Interviewer: What surface of the target does this binder cover?

Designer: A mostly helical patch of bacterial D-alanine--poly(phosphoribitol) ligase subunit 2, where hydrophobic side chains lie among acidic ones. The structures here are models, so every effect on binding is a prediction.

Interviewer: The target sequence is MMRETSALSACKDSVRAFLAANFYVGDVAGLNDDSSLIDQGIIDSTGVLEVVGFIEQTFGIAVDDCELLPENLDTIEGIAAYVIRKQHEPAPTDALVRVT

The starting 71-residue minibinder is QREKRRIYRRLKRIIFKILRIFEQEFKKIRQALKDGPDDEAREIAREAEWAIARAARRALRLIEKFFAEQQ

The predicted pose of the binder on its target:
């Protein structure tokens, strides 16, 4: 198991909790971080919009319409990495979220 | 402002109804292409599905902005 930052891990946990609370996920603990949420049937196109709303509110980021892309939003890993990138991209972008 | 609120709700319902129709059709397309050899067709279908999600979000944000500014 590869070690990852605590900010990334916390973000993934938050995304998993949201998915488990709002969508049908048979075994959320067994859901691979890199599995397609749409292909697995966990979310649909409406669900993508709900995920976007969740991450904007929870992590204080703005998701541009052009960033609704599968590489950003179709996996738990992608969503978490995207959130971390967006939190860093205002100049200056050197802070990771330290508060959980 | 009952009429404004009713129009707002109707517009949002229309956007989600359209999105649901596309989602149902894209599920059929994904299934039809799932076991086939054509990787390019699968990628094009996936890109189209995401493009429609982006358009729906843009439309919803325009609706929300318009009706929020008319409080």
């Amino acid at each position: 198991m590869m070690r990852e930052t605590s900010a990334l891990s916390a973000c993934k946990d938050s995304v998993r909790a949201f998915l488990a609370a709002n969508f049908y996920v048979g075994d959320v603990a067994g859901l691979n971080d890199d599995s397609s949420l749409i292909d697995q049937g966990i979310i649909d196109s409406t669900g993508v919009l709900e995920v976007v709303g969740f991450i904007e509110q929870t992590f204080g980021i703005a998701v541009d319409d052009c960033e609704l892309l599968p590489e950003n939003l179709d996996t738990i890993e992608g969503i978490a990495a995207y959130v971390i990138r967006k939190q860093h991209e205002p100049a200056p972008t050197d802070a990771l979220v330290r508060v959980t | 402002q009952r009429e404004k609120r009713r129009i707002y709700r109707r517009l949002k319902r229309i956007i989600f109804k359209i999105l649901r129709i596309f989602e149902q059709e894209f599920k059929k397309i994904r299934q039809a292409l799932k076991d086939g050899p054509d990787d390019e067709a699968r990628e094009i279908a996936r890109e189209a599905e995401w493009a429609i999600a982006r358009a729906a979000r843009r439309a919803l944000r325009l609706i929300e902005k318009f009706f929020a500014e008319q409080q």

How do they meet?

Designer: The binder's first helix reaches target Asp44, Ser45 and Thr46. Its second sets Trp50 against the hydrophobic patch, while nearby arginines pair with target Glu56, Asp65 and Asp74. Each variant is compared with the parent sequence, meaning the best design so far.

Interviewer: In what direction, if any, would W50F move binding?

Designer: Sharply upward, as predicted. In the second helix, Phe50 keeps tryptophan's contacts with target Ile38, Val48, Leu68, Leu69, Pro70, Leu73 and Asp74, and binder Arg46 gains a salt bridge to target Asp39. The smaller ring probably seats more comfortably. This becomes the parent sequence.

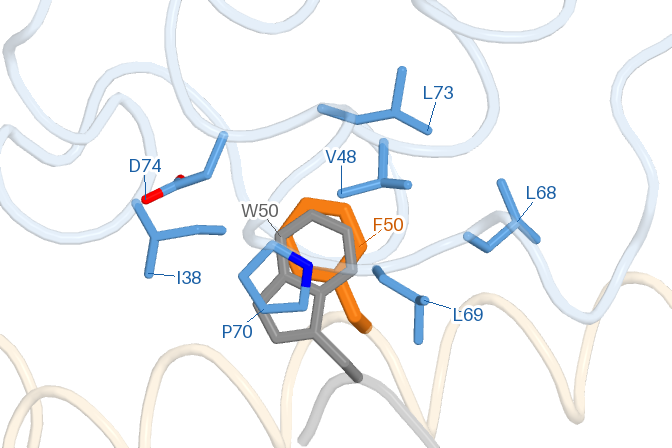
W50F, with the old side chain gray, the new one orange and target residues, including Ile38, Val48 and Leu68, blue. In every panel, a dashed line is a polar contact in that particular model; the discussion ignores those that don't recur across predictions.

Interviewer: Is E49M an improvement over the parent sequence?

Designer: No, a predicted step backward. Methionine still lies against target Ile38 and Asp44, but its side chain cannot replace the hydrogen bond from binder Glu49 to the target's Ser45 backbone. Binder Glu23 loses its bond to that backbone too.

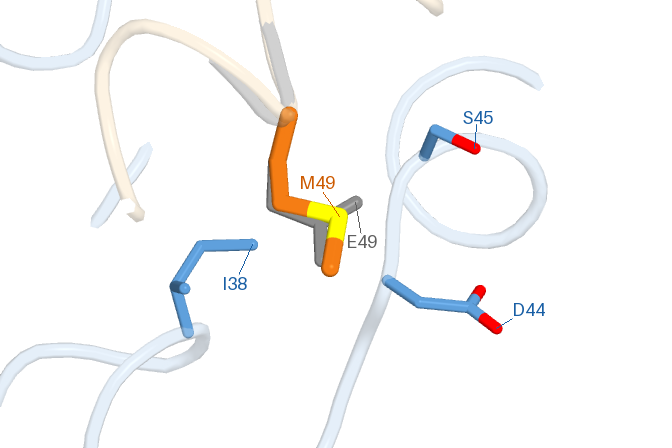
E49M beside target Ile38, Asp44 and Ser45.

Interviewer: Quick check on K34Y with A53L: gain, loss or wash?

Designer: A large predicted loss. Binder loop position 34 gives up only a faint contact. Leu53 meets target Ser45, Val48 and Leu49 as alanine does, but binder Arg46 and Glu49 slip off target Ile38. The extra bulk may wedge the helix away, though these changes come together.

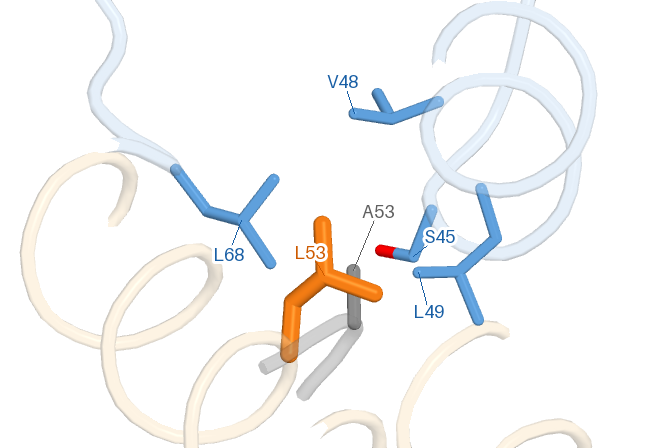
A53L beside target Ser45, Val48, Leu49 and Leu68.

Interviewer: What is your best estimate for E23R, E47D, E49S and R58E together?

Designer: They weaken binding, by this estimate. Binder positions 23 and 49 lose their hydrogen bonds to target Ser45, and reversing the charge at 58 removes a salt bridge to target Asp65. Position 47 stays peripheral. Any of those losses could contribute.

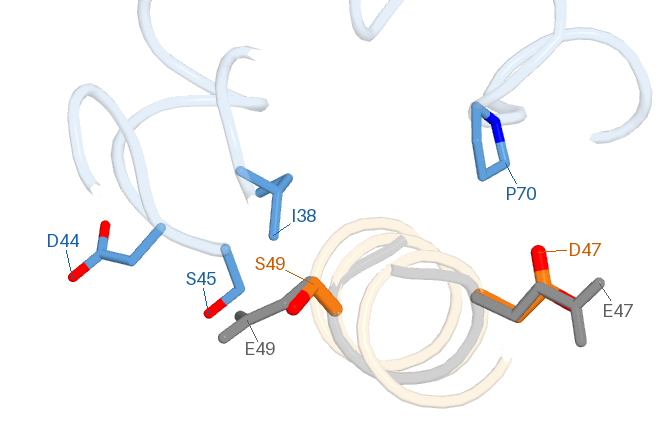
E49S and E47D with target Ile38, Asp44, Ser45 and Pro70.

Interviewer: Which way would R54I move binding?

Designer: Downward, in the model. Isoleucine still touches target Asp65 and Leu68 but cannot make arginine's hydrogen bond to the Leu68 backbone. Hydrophobic contact alone seems insufficient here.

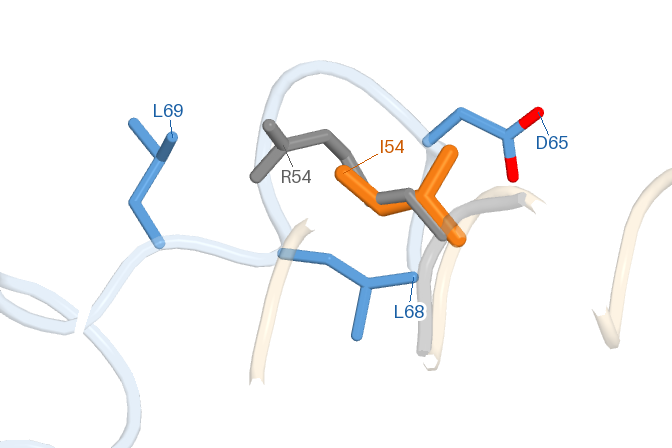
R54I near target Asp65, Leu68 and Leu69.

Interviewer: Does E47D with E49R improve on the parent sequence?

Designer: No, it is predicted to fall behind. Binder position 47 only grazes target Pro70 either way. Arg49 keeps contact with target Ile38 but loses Asp44 and the Ser45 backbone bond. A positive charge is apparently no substitute, even on this acidic surface.

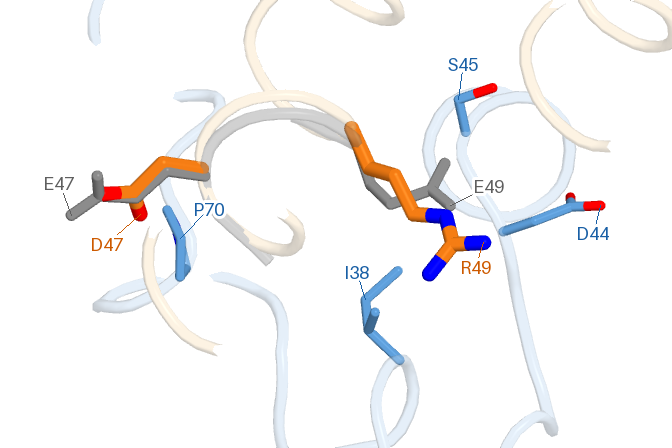
E49R and E47D with target Ile38, Asp44, Ser45 and Pro70.

Interviewer: R30Y: gain, loss or wash?

Designer: A computed loss. From the binder's first helix, Arg30 donates a hydrogen bond to the target's Ile38 backbone. Tyrosine finds no lasting contact, so arginine's reach probably matters.

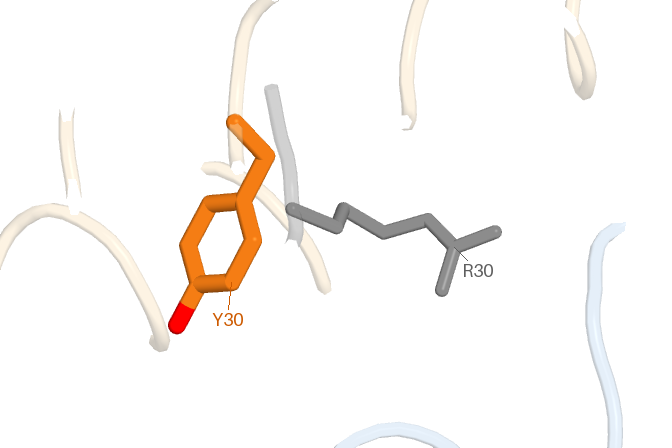
R30Y, with the old binder laid onto the new pose and no target residue close enough to draw.

Interviewer: Would F16M with E49D strengthen, weaken or preserve binding?

Designer: Weaken it greatly, by this estimate. Met16, in the first helix, makes firmer contact with target Leu49. Binder Asp49 keeps its charge but loses the bond to target Ser45, plausibly because it is too short. The two effects cannot be separated.

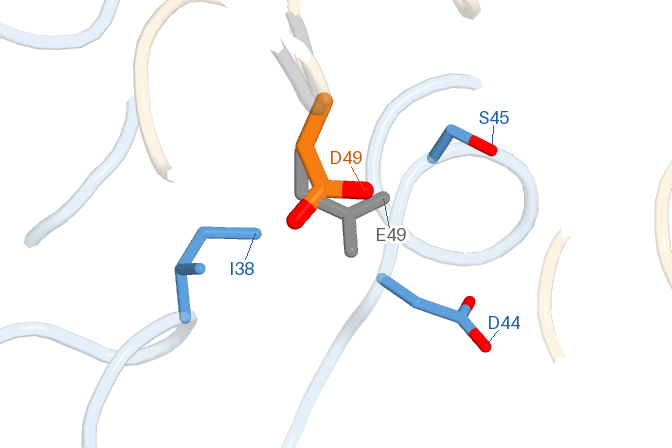
E49D beside target Ile38, Asp44 and Ser45.

Interviewer: Where would R46F take binding?

Designer: Steeply downward, in the prediction. Binder Arg46 forms salt bridges with target Asp39 and Asp74. Phenylalanine touches target Ile38, Pro70 and Asp74, but leaves those acids without their positive partner, which likely explains the drop.

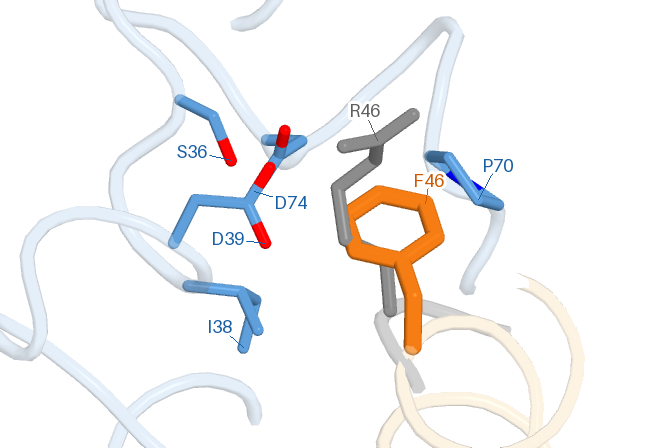
R46F among target Ser36, Ile38, Asp39, Pro70 and Asp74.

Interviewer: Is the variant with F16Y, R42E, E49L and R58L an improvement?

Designer: No, a long step backward in the model. Tyr16 rests on target Thr46, but Glu42 brings negative charge near target Asp39, and Leu58 gives up the bridge to target Asp65. Binder Leu49 bonds to target Ser45 only through its own backbone. The blame may be shared.

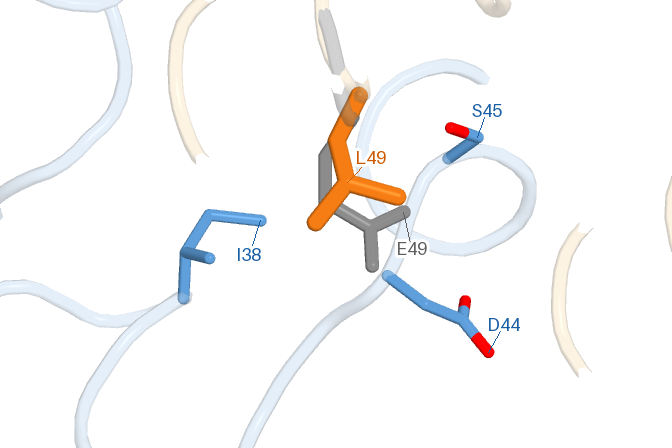
E49L beside target Ile38, Asp44 and Ser45.

Interviewer: And K34Y with R42N: gain, loss or wash?

Designer: A predicted wash, so the parent sequence stays. Tyr34 loses a marginal contact, while Asn42 settles closer to target Asp39. This tolerance for K34Y points toward A53L as the trouble in the earlier pairing.

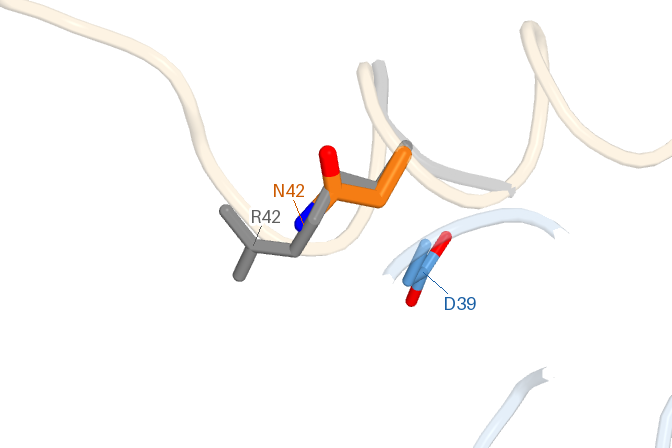
R42N beside target Asp39.

Interviewer: Your estimate for F16W, E49A, F50A and R58L?

Designer: Much weaker predicted binding, with no reliable placement of the binder, so the new contacts are unknown. The variant removes the central ring and the side chains that bond to target Ser45 and Asp65, which plausibly leaves too little to hold it.

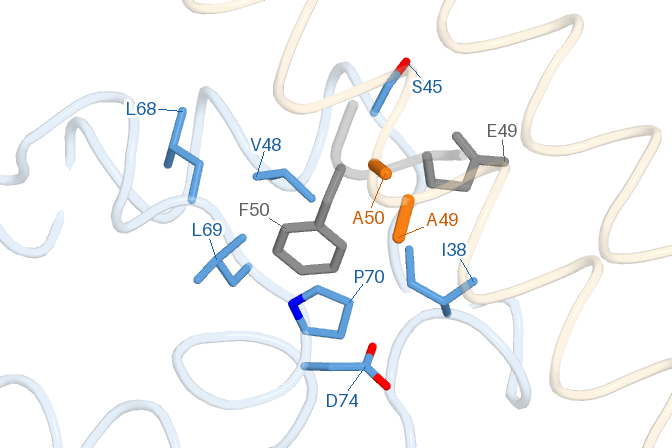
F50A and E49A laid onto the earlier design's pose, near target Ile38, Ser45, Val48 and Leu68.

Interviewer: In what direction would F50L, I52Y, A53H and R54Y move binding?

Designer: Far downward, as computed, and the binder's position is again uncertain. In the parent sequence, these residues cover the hydrophobic patch and target Ser45, and bond to the Leu68 backbone. Reshaping them all may spoil the fit, but none can be singled out.

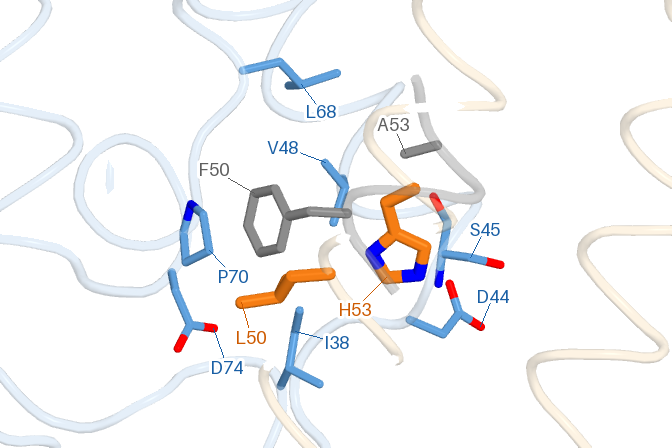
F50L and A53H with target Ile38, Ser45, Val48 and Leu68.

Interviewer: Does A53M beat the parent sequence?

Designer: No, the model puts it behind. Methionine keeps target Ser45 and Val48 but loses Leu49. Binder Glu23 loses its Ser45 backbone bond, and binder Arg46 loosens from target Ile38 and Asp39. As with leucine, a larger side chain here seems to displace other contacts.

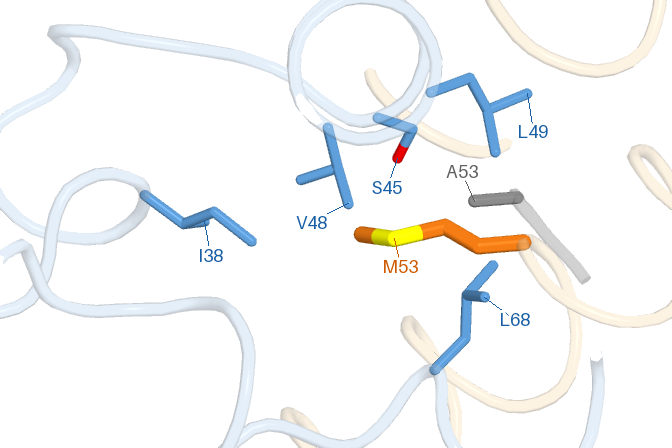
A53M among target Ile38, Ser45, Val48, Leu49 and Leu68.

Interviewer: Quick check on R30K, E47V, E49H and I52Y?

Designer: A predicted loss. Lys30 and His49 fail to keep the backbone hydrogen bonds to target Ile38 and Ser45, respectively. Tyr52 only brushes Ser45, and Val47 remains peripheral. The missing bonds are plausible causes, though neither is isolated.

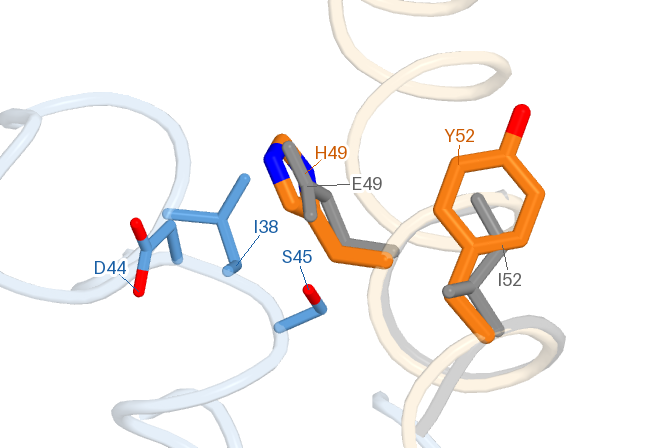
E49H and I52Y near target Ile38, Asp44 and Ser45.

Interviewer: Would R58N strengthen, weaken or preserve binding?

Designer: Weaken it, by this estimate. The salt bridge to target Asp65 becomes a hydrogen bond from a neutral side chain, suggesting that the charge itself is useful.

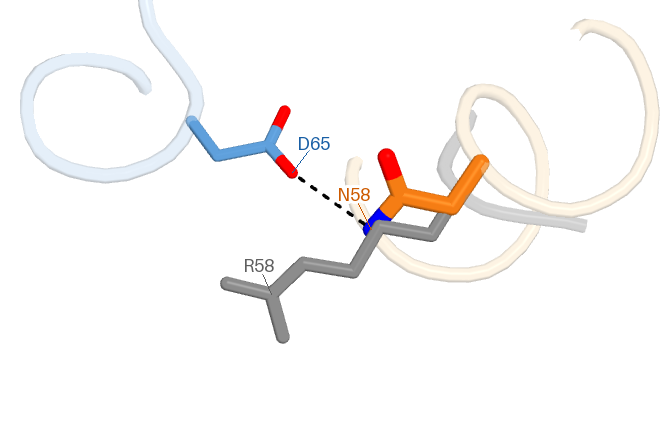
R58N beside target Asp65.

Interviewer: Which way would E23D with I52A move binding?

Designer: Upward, in the prediction. Asp23 remains near target Asp44 and bonded to the Ser45 backbone, and adds bonds to target Thr46's backbone and side chain. Aspartate commonly caps the exposed backbone at a helix's start this way. Ala52 eases off Ser45, while binder Leu19 gains contact with target Ser45, Thr46 and Leu49. Shorter side chains may allow a closer approach. The pair shares the credit and enters the parent sequence.

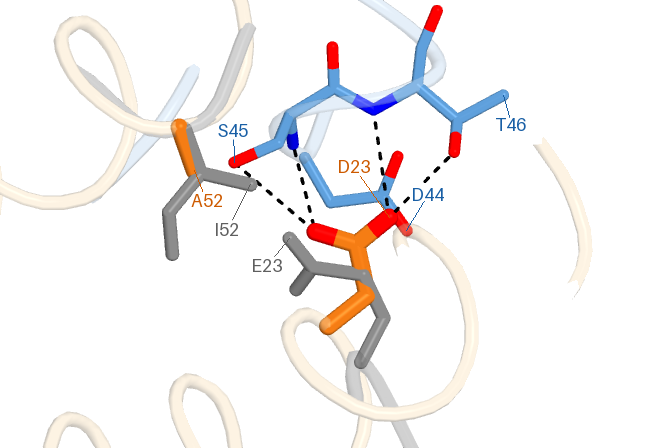
E23D and I52A beside target Asp44, Ser45 and Thr46.

Interviewer: Is the variant with F16L, A41G, L60I and R61K an improvement?

Designer: Yes, a predicted improvement, and all are carried forward. Lys61 keeps the salt bridge to target Asp65 and lies closer against it. Leu16 and Ile60 retreat from target Leu49, and position 41 has no lasting contact either way. These contacts do not clearly explain the gain.

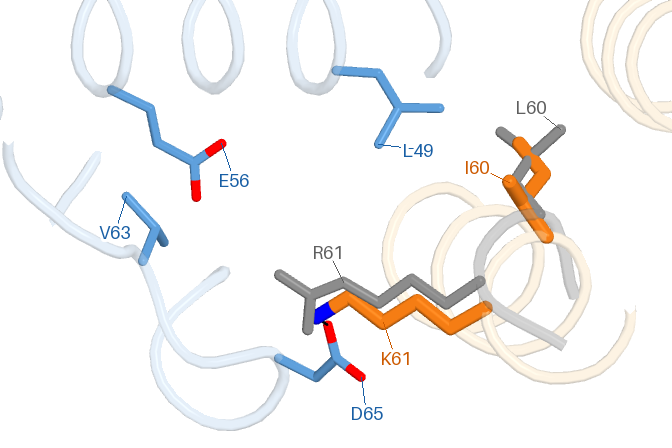
R61K and L60I with target Leu49, Glu56, Val63 and Asp65.

Interviewer: E49M on this parent sequence: gain, loss or wash?

Designer: Again a computed loss. Methionine adds contact with target Asp44 and Ser45 and keeps the bond made by its own backbone, but glutamate's side-chain bond to the Ser45 backbone disappears. Binder Arg30 also leaves target Asp39.

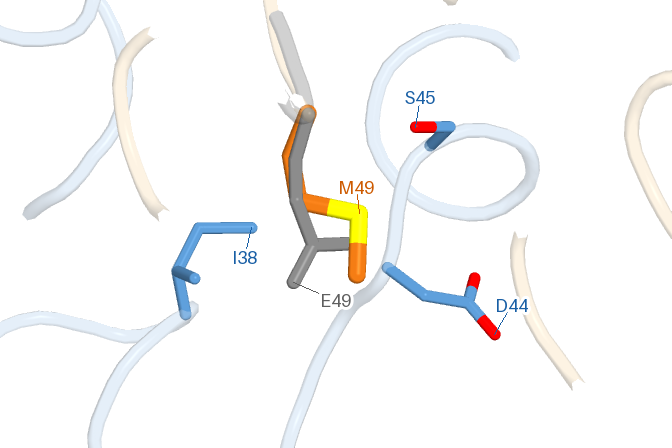
E49M with target Ile38, Asp44 and Ser45.

Interviewer: Which design comes out best overall?

Designer: The one carrying F16L, E23D, A41G, W50F, I52A, L60I and R61K. It is predicted to bind far better than the start, with a confidently modeled interface.

Its sequence is QREKRRIYRRLKRIILKILRIFDQEFKKIRQALKDGPDDEGREIAREAEFAAARAARRAIKLIEKFFAEQQ

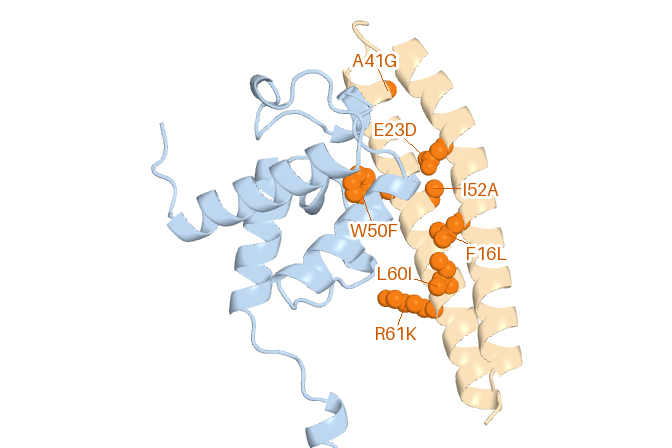
The final complex, with the target pale blue, the binder pale orange and side chains that differ from the start as orange spheres.

Interviewer: So what does this target want from a binder?

Designer: The predictions favor a compact hydrophobic center: phenylalanine at binder position 50 against target Ile38, Val48 and Leu68, a small alanine at 53, and Leu19 alongside.

They also favor polar side chains that reach the target's backbone: Arg30 to Ile38, Arg54 to Leu68, Glu49 to Ser45, and Asp23, accompanied by Ala52, to Ser45 and Thr46. The target's acids call for positive partners, with binder Arg46 pairing with Asp39 and Asp74, and binder Arg57, Arg58 and Lys61 gathered around Asp65.

The models argue against adding bulk at 53, replacing Glu49, or trading the arginines at 30, 46, 54 and 58 for uncharged residues, even when the replacement still touches the target.